# Designing a minibinder against ribonuclease P protein

The target is the ribonuclease P protein component from an Actinomycetota bacterium.

Target sequence: MLPRACRLASGQSIQRVVRRGKRVPVGSLVVHVSVGTDLQPARAALIVSRKVGGSVVRHRVQRRLRHLLRPRLGLLGPGIEIVVRAQPSAAEASSVELGRDLDRALAKAGF

Starting binder: MSRREAERAVRELARKLRAGDATSDIAWRIAQLLTRAKAEGMDELYRELVSYMARFRRRRRRRQ

Folding the sequences together gives this model.
């Protein structure tokens, strides 16, 4: 789980980003990005579906993505809202590969 | 991004806002420039972009 300061906190906010944001599928991830005009600090949510694996596998993927996301959120300007969805192949991806996927997704979104 | 490129981008944003443009592309562009200004330590540009987002937000509310 991301720290409270950089967490997209509500299901409604997550659904809004997924529905209205730019969808960027890259490698083992689908990244949704939107802009909030209230310019809150950059925030993200992680979605790791049951298709990724059992409870242990999902928690491992979630931990890896949380650690990769935190520093990247710190480099972003205000107003950016992100939802990262792990694809089943994320279970087999290294932290280096997931970090590269995140960077490519952000670059494609213009960040 | 050079300071000259940033100034040109800000002038274009100002022109679009003055013309009443309220499209979501403007908010996205401001956010991109805010991230770049933060990364390059352009504090004055950053504050200017914040003010443009506030203007855009007010403009958007009036159209709704």
């Amino acid at each position: 789980m991301l720290p409270r300061a950089c967490r997209l906190a509500s299901g409604q906010s997550i659904q809004r980003v997924v529905r209205r944001g730019k969808r960027v599928p890259v490698g083992s991830l689908v990244v949704h990005v939107s802009v909030g005009t209230d310019l809150q600090p950059a925030r993200a949510a992680l979605i790791v579906s049951r298709k990724v694996g059992g409870s242990v596998v999902r928690h491992r993927v979630q931990r890896r993505l949380r650690h990769l996301l935190r520093p990247r959120l710190g480099l972003l300007g205000p107003g950016i809202e992100i939802v990262v969805r792990a694809q089943p192949s994320a279970a087999e991806a290294s932290s280096v590969e997931l970090g590269r996927d995140l960077d490519r997704a952000l670059a494609k979104a213009g960040f | 991004m050079s300071r000259r490129e940033a100034e040109r981008a800000v002038r274009e944003l100002a022109r679009k806002l003055r013309a009443g443009d309220a499209t979501s592309d403007i908010a996205w562009r401001i956010a991109q420039l805010l991230t770049r200004a933060k990364a390059e330590g352009m504090d004055e540009l950053y504050r200017e972009l914040v003010s443009y987002m506030a203007r855009f937000r007010r403009r958007r509310r009036r159209r709704q």

Every structure here is a computed model of binder and target together, and every outcome is a prediction rather than a measurement.

## Helix 2 and its neighbors on helix 3

The first step edits the starting binder with Q32→N/L34→F. Q32 hydrogen-bonds to the backbone of target G110 and touches F111, while L34 lies against target L39 and P78. Would you class the variant as affinity-enhancing, affinity-reducing or neutral?

Strongly affinity-reducing, by prediction, so the start remains the incumbent, the best design so far. N32 keeps the hydrogen bond but loses target F111, and F34 trades target L39 for G77. Binder W28 also leaves target A109, suggesting that the helix sits differently.

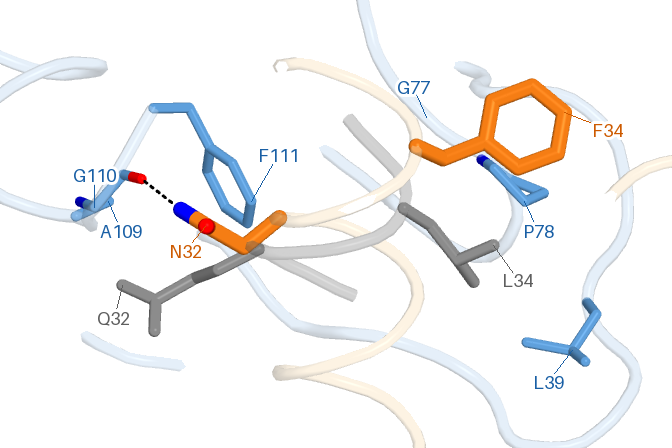
Q32→N/L34→F near target L39, P78, G110 and F111, with old side chains in gray, new ones in orange and target residues in blue. Dashes in these pictures mark polar contacts in a single prediction; some don't hold up in repeat predictions, and the text doesn't count them.

Next comes W28→M/M53→K/F56→A. W28 spreads across target K22, V33, S34, V35, A109 and F111, and hydrogen-bonds to the A109 backbone. M53 touches target T37 and L39, and F56 touches T37. How does this variant fare against the incumbent?

It is predicted to fare far worse. M28 retains only target V33, V35 and F111, and A56 has no lasting contact. K53 bonds to the backbone of target G36, but that probably cannot offset the loss of both aromatic side chains.

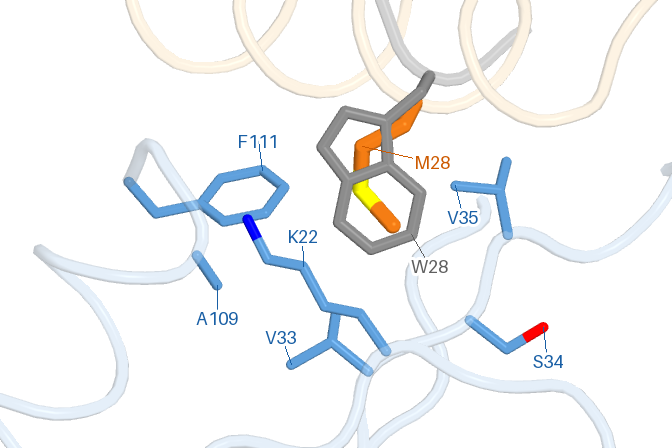
W28→M beside target K22, V33, V35, A109 and F111.

Binder A31 nestles against target V35 and F111, a turn from L34 with its contacts to target L39 and P78. Does A31→W/L34→W help, hurt or make no difference?

It hurts badly in the prediction, and the binder finds no reliable placement. Such large rings may simply not fit where the helix lies close to the target.

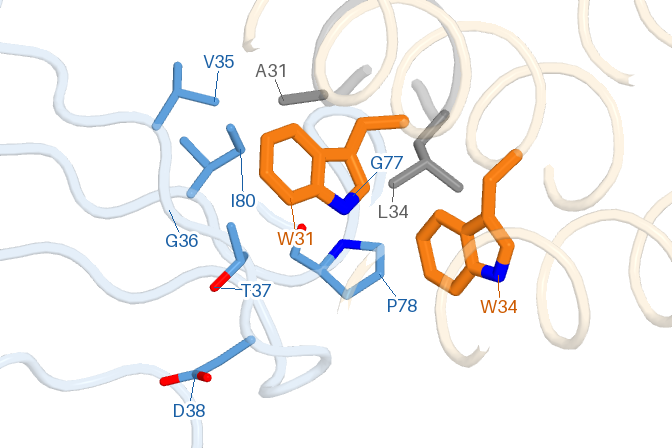
A31→W/L34→W near target V35, G77, P78 and I80.

In Q32→L/V50→A/R57→W, the outgoing residues touch target G110 and F111, L39, and T37, respectively. Is the expected affinity higher, lower or unchanged?

Much lower. W57 covers target G36 through L39 and G79, but L32 cannot hydrogen-bond through its side chain and A50 only grazes target L39. Added contact at one edge evidently need not improve the whole.

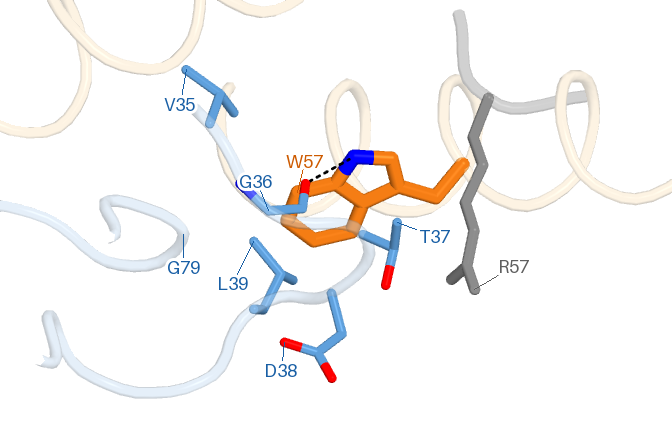
R57→W beside target G36, T37, D38, L39 and G79.

## The target loops around T37 and L76

Binder A27 just brushes target V35 and T37, while K38 hydrogen-bonds to the backbone of target G74 and L76. How would A27→M/K38→I compare with the incumbent?

Far worse, the model suggests. M27 gains firmer contact with target V35 and T37, but I38 only skims the L75–G77 loop. Lysine's amine suits exposed backbone carbonyls, and isoleucine has no equivalent, which may explain the drop.

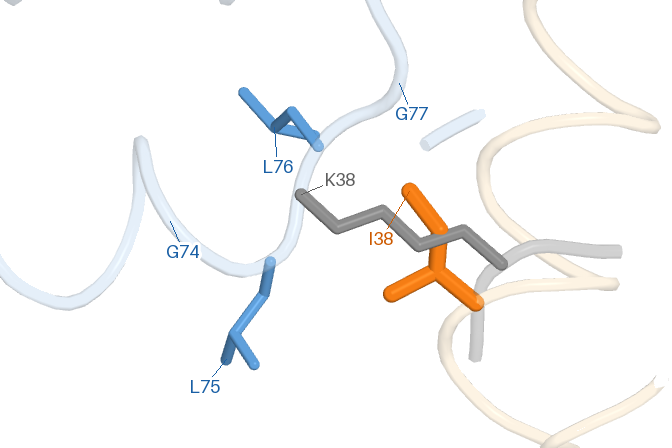
K38→I beside target G74, L75, L76 and G77.

The next step is L34→Q/Y46→M/R57→A. L34 touches target L39 and P78, Y46 touches P78, and R57 touches T37. How would you rate it?

It is predicted to hurt greatly. Q34 keeps only target P78, M46 loses steady contact, and A57 still meets T37. Weaker nonpolar cover around target L39 and P78 is a plausible cause.

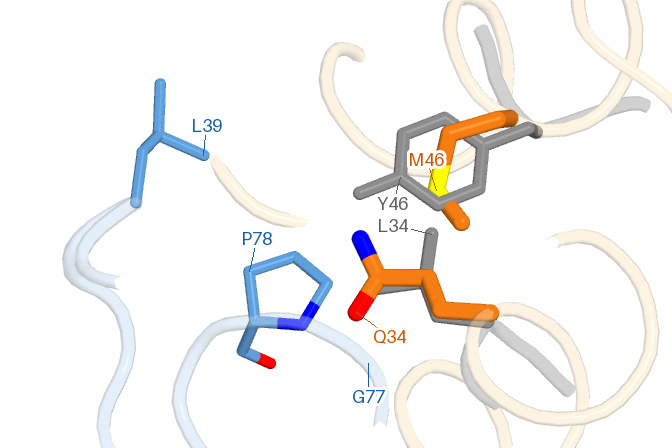
L34→Q/Y46→M near target L39, G77 and P78.

Binder R15 and E40 make no lasting contact, and R57 rests on target T37. Does R15→A/E40→Q/R57→H enhance affinity, reduce it or leave it alone?

It sharply reduces predicted affinity. H57 bonds to the backbone of target T37 and touches D38, while A15 and Q40 stay out of contact. Binder L34 and V50 both lose target L39, so the new bond may come at the cost of nonpolar packing.

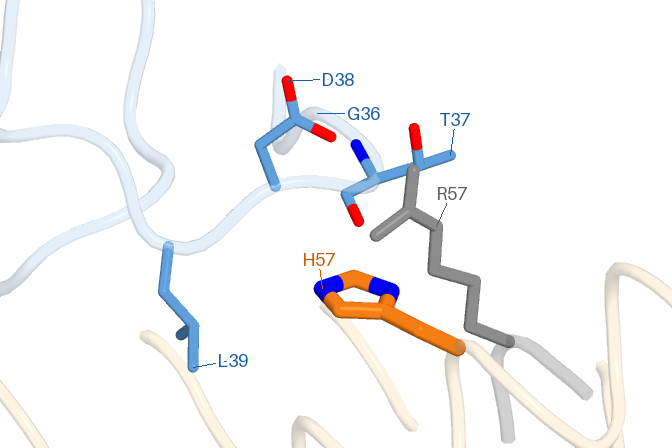
R57→H beside target G36, T37, D38 and L39.

Now take A27→L/W28→F/F56→A. A27 skims target V35 and T37, W28 spans the K22 and V33–V35 strands along with A109 and F111, and F56 meets T37. How does the variant fare?

It fares worse in the model. L27 reaches target V35, and F28 keeps most of tryptophan's partners but loses A109. A56 makes no steady contact. Either reduction in size could be responsible.

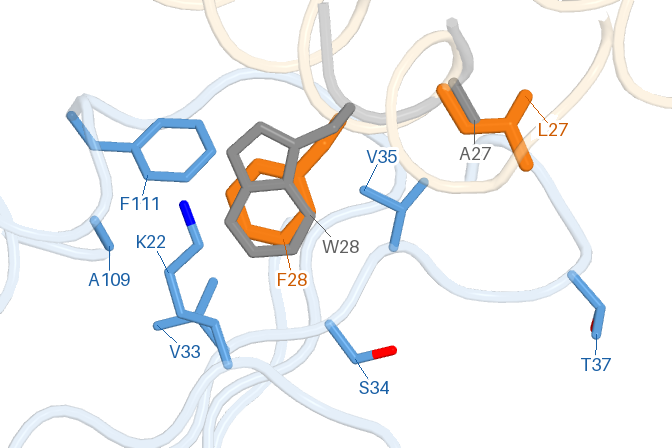
W28→F/A27→L near target K22, V33, V35, T37 and F111.

A27→L/A39→Q replaces the alanine that skims target V35 and T37 and another with no steady partner. Does it help, hurt or do neither?

It helps, by prediction, and becomes the incumbent with both edits carried forward. L27 settles against target T37, and Q39 bonds to the backbone of target L75. The longer side chains probably bridge gaps at both ends of the contact, though their shares cannot be separated. Binder W28 and Q32 lose their bonds to target A109 and G110, so these appear dispensable.

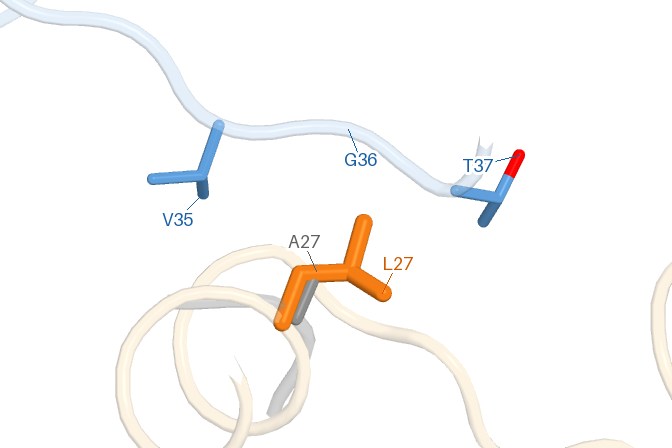
A27→L beside target V35, G36 and T37.

Binder A22 and S24 have no steady contacts, and M53 lies against target T37 and L39. How would you classify A22→L/S24→D/M53→K?

Affinity-enhancing, in the prediction, and the new incumbent keeps all three edits. K53 holds on to target T37 and L39 while bonding to the backbone of G36, D38 and P78. Binder L27 now also reaches target V35 and G36, though L34 loses target L39.

Lysine's carbon chain and charged tip seem well suited here, but L22 and D24 could contribute indirectly despite making no steady contact. The same lysine appeared in a losing variant that lacked W28 and F56, so context matters.

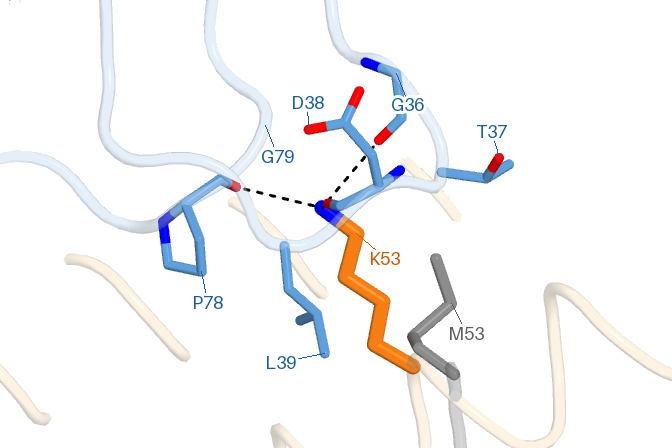
M53→K among target G36, T37, D38, L39, P78 and G79.

## From the target's strands to L75

The next step is W28→M/Q39→Y/R57→A. In the incumbent, W28 covers target K22, V33–V35 and F111, Q39 now rests against target L75, and R57 touches T37 and D38. Does the variant fare better, worse or about equally?

Worse, as modeled. M28 gives up target K22 and S34, Y39 has no stable partner, and A57 loses target D38. Each edit sheds contact, so all may share the cost.

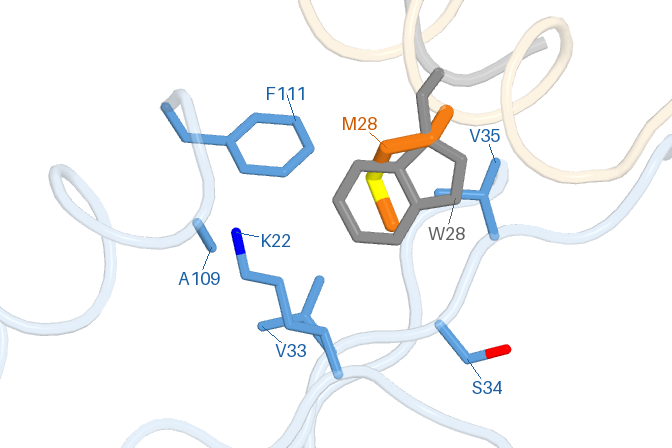
W28→M beside target K22, V33, S34, V35 and F111.

Binder L27 lies along target V35–T37, K38 bonds to the target's G74 and L76 backbone, and R57 meets target T37 and D38. How do you rate L27→M/K38→Y/R57→K?

It hurts severely, by prediction. M27 loses target T37 and K57 loses D38. Y38 touches target L75 but makes none of lysine's hydrogen bonds, again suggesting that this loop favors a flexible donor.

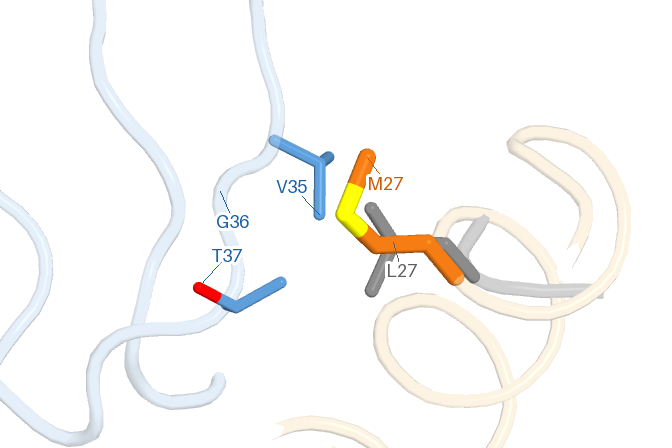
L27→M beside target V35, G36 and T37.

L34→W/K38→W replaces the leucine against target P78 and the lysine bonded to target G74 and L76. What happens to the expected affinity?

It falls steeply, and no trustworthy arrangement of the complex emerges. Bulky rings on successive turns of the helix may crowd the target loop.

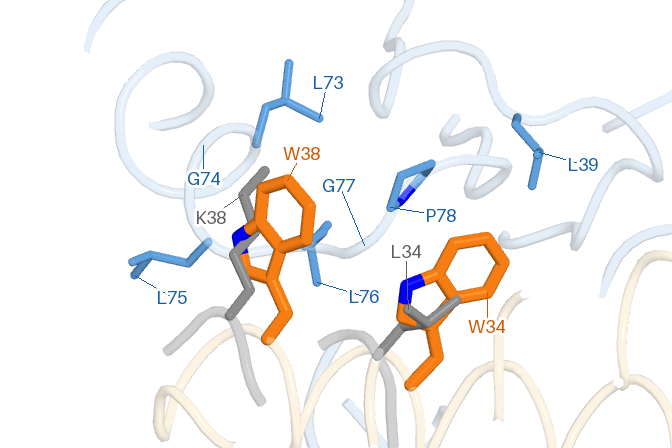
K38→W/L34→W near target L39 and the loop from L73 to P78.

K38→W/V50→F changes that same lysine along with the valine touching target L39. How does it compare with the incumbent?

It is predicted to fare far worse, with the binder's position uncertain. Losing lysine's bonds or crowding target L39 could each contribute.

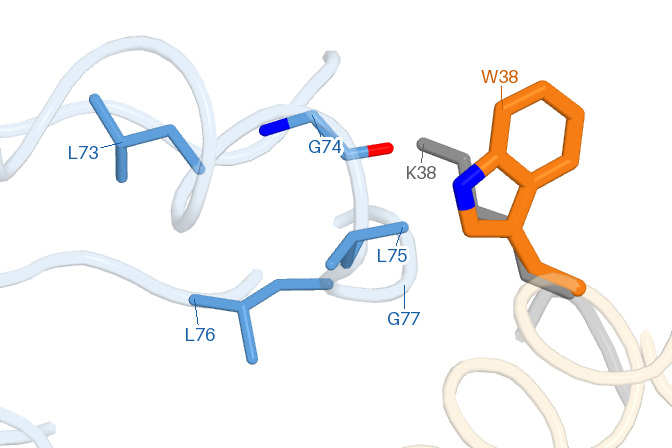
K38→W near target L73 through G77, with the variant laid onto the earlier design's pose.

## Helix 3 and the center of helix 2

Binder Q39 touches target L75, Y46 grazes P78, and R57 touches T37 and D38. Is Q39→T/Y46→F/R57→M helpful, harmful or neutral?

Harmful, the model suggests, although all the new residues keep those partners. Binder L27 loses target G36 and T37, and K53 loses its bond to P78, perhaps through a small shift. Removing a positive charge near target D38 could also matter.

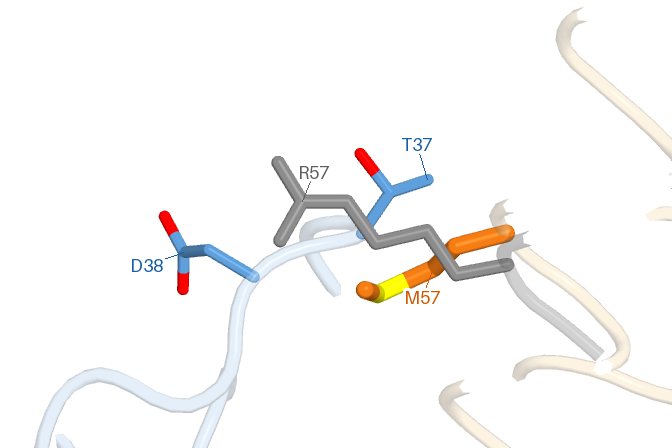
R57→M beside target T37 and D38.

Consider A31→E/L34→V/K53→L. A31 fits against target V35, I80 and F111, L34 touches P78, and K53 bonds to the G36, D38 and P78 backbone. Where does the variant fall on affinity?

It is predicted to be strongly affinity-reducing, and it yields no dependable binding geometry. Glutamate would put a charge into a snug nonpolar site, and leucine cannot replace lysine's hydrogen bonds. Either could be costly.

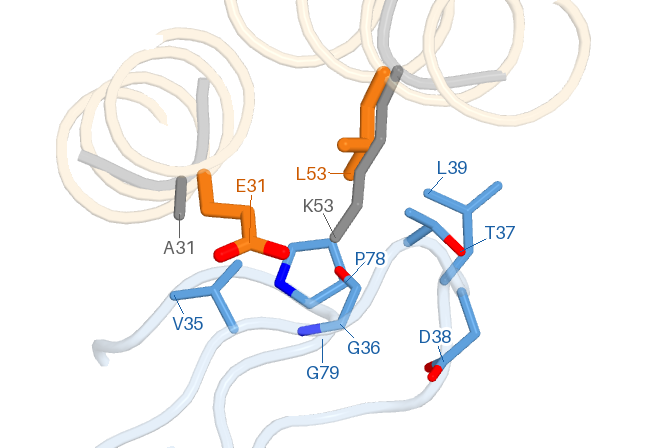
K53→L/A31→E near target V35 through L39 and P78, with the variant laid onto the earlier design's pose.

In Q32→E/Y46→F/K53→E, Q32 starts against target F111, Y46 at the edge of P78, and K53 bonded to G36, D38 and P78. How does this step fare?

Far worse, by prediction. E32 only brushes target G110 and F111, and F46 rests on P78. E53 keeps just target L39, probably because a carboxylate is repelled by the carbonyls that lysine engages.

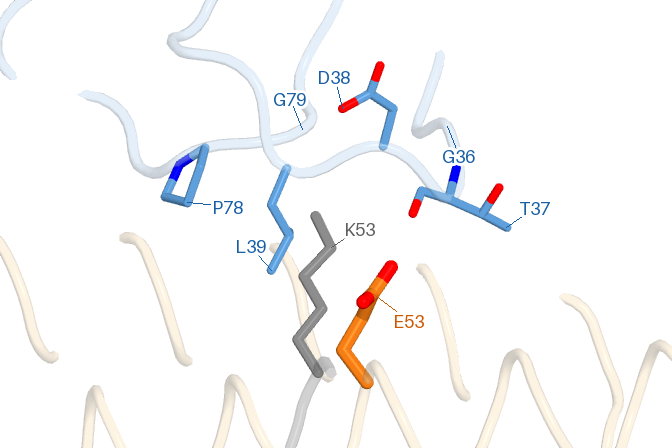
K53→E among target G36, T37, D38, L39 and P78.

Binder W28, A31 and Q32 all touch target F111, with W28 also covering K22 and V33–V35, and A31 meeting V35 and I80. Does W28→V/A31→I/Q32→F help or hurt, if either?

It hurts greatly in the model, which cannot place the binder with confidence. The edits remove a broad ring and add bulk at a tight spot, so shape likely matters as much as hydrophobicity.

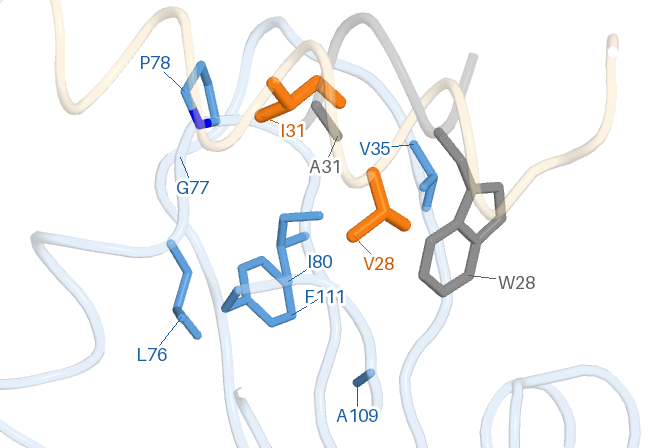
W28→V/A31→I near target V35, I80, A109 and F111.

Binder L27 lines target V35–T37, K38 bonds to target G74 and L76, and V50 touches target L39. Would L27→M/K38→W/V50→S raise affinity, lower it or preserve it?

Predicted affinity is far lower, and the complex is poorly defined. Every variant with W38 behaves this way, which casts suspicion on that residue, though it never appears alone.

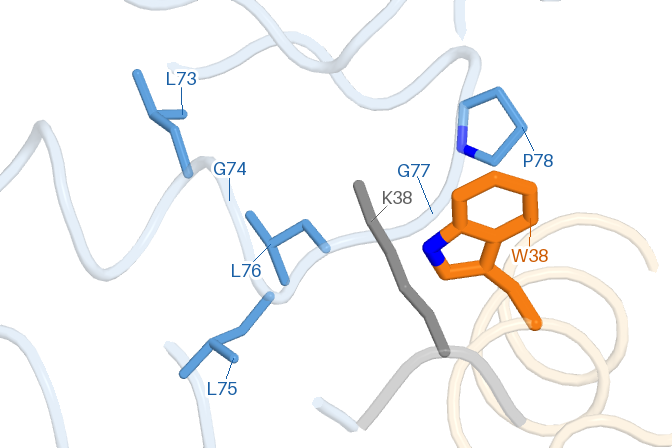
K38→W beside the target loop from L73 to P78.

## What this target wants from a binder

The best design carries A22→L/S24→D/A27→L/A39→Q/M53→K. It has a confidently modeled interface and is predicted to bind far better than the start.

Final binder: MSRREAERAVRELARKLRAGDLTDDILWRIAQLLTRAKQEGMDELYRELVSYKARFRRRRRRRQ

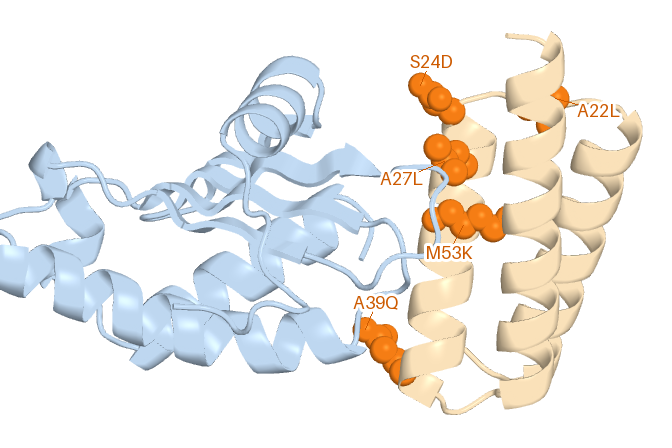
The final complex, with the target in pale blue, the binder in pale orange and side chains that differ from the start as orange spheres.

Because edits always came in groups, preferences at single positions are inferences. On helix 2, the predictions favor a broad aromatic, W28, over the target's strands and F111, with a small A31 against target V35, I80 and F111. Medium-sized leucines suit binder positions 27 and 34, facing target V35–T37 and P78. Binder Q32 rests on target F111, and T35, never varied, bonds to the backbone of target G77.

The target's loops appear to want long, flexible hydrogen-bond donors: binder K38 for G74 and L76, and binder K53 for G36, D38 and P78. Around them, the favored design places Q39 by target L75, V50 on target L39, and F56 and R57 on target T37.

The predictions argue against shrinking binder W28, adding bulk at 31 or 34, replacing K38 with a nonpolar or aromatic residue, and putting negative charge at 31 or 53. They favor added contacts that leave this core in place.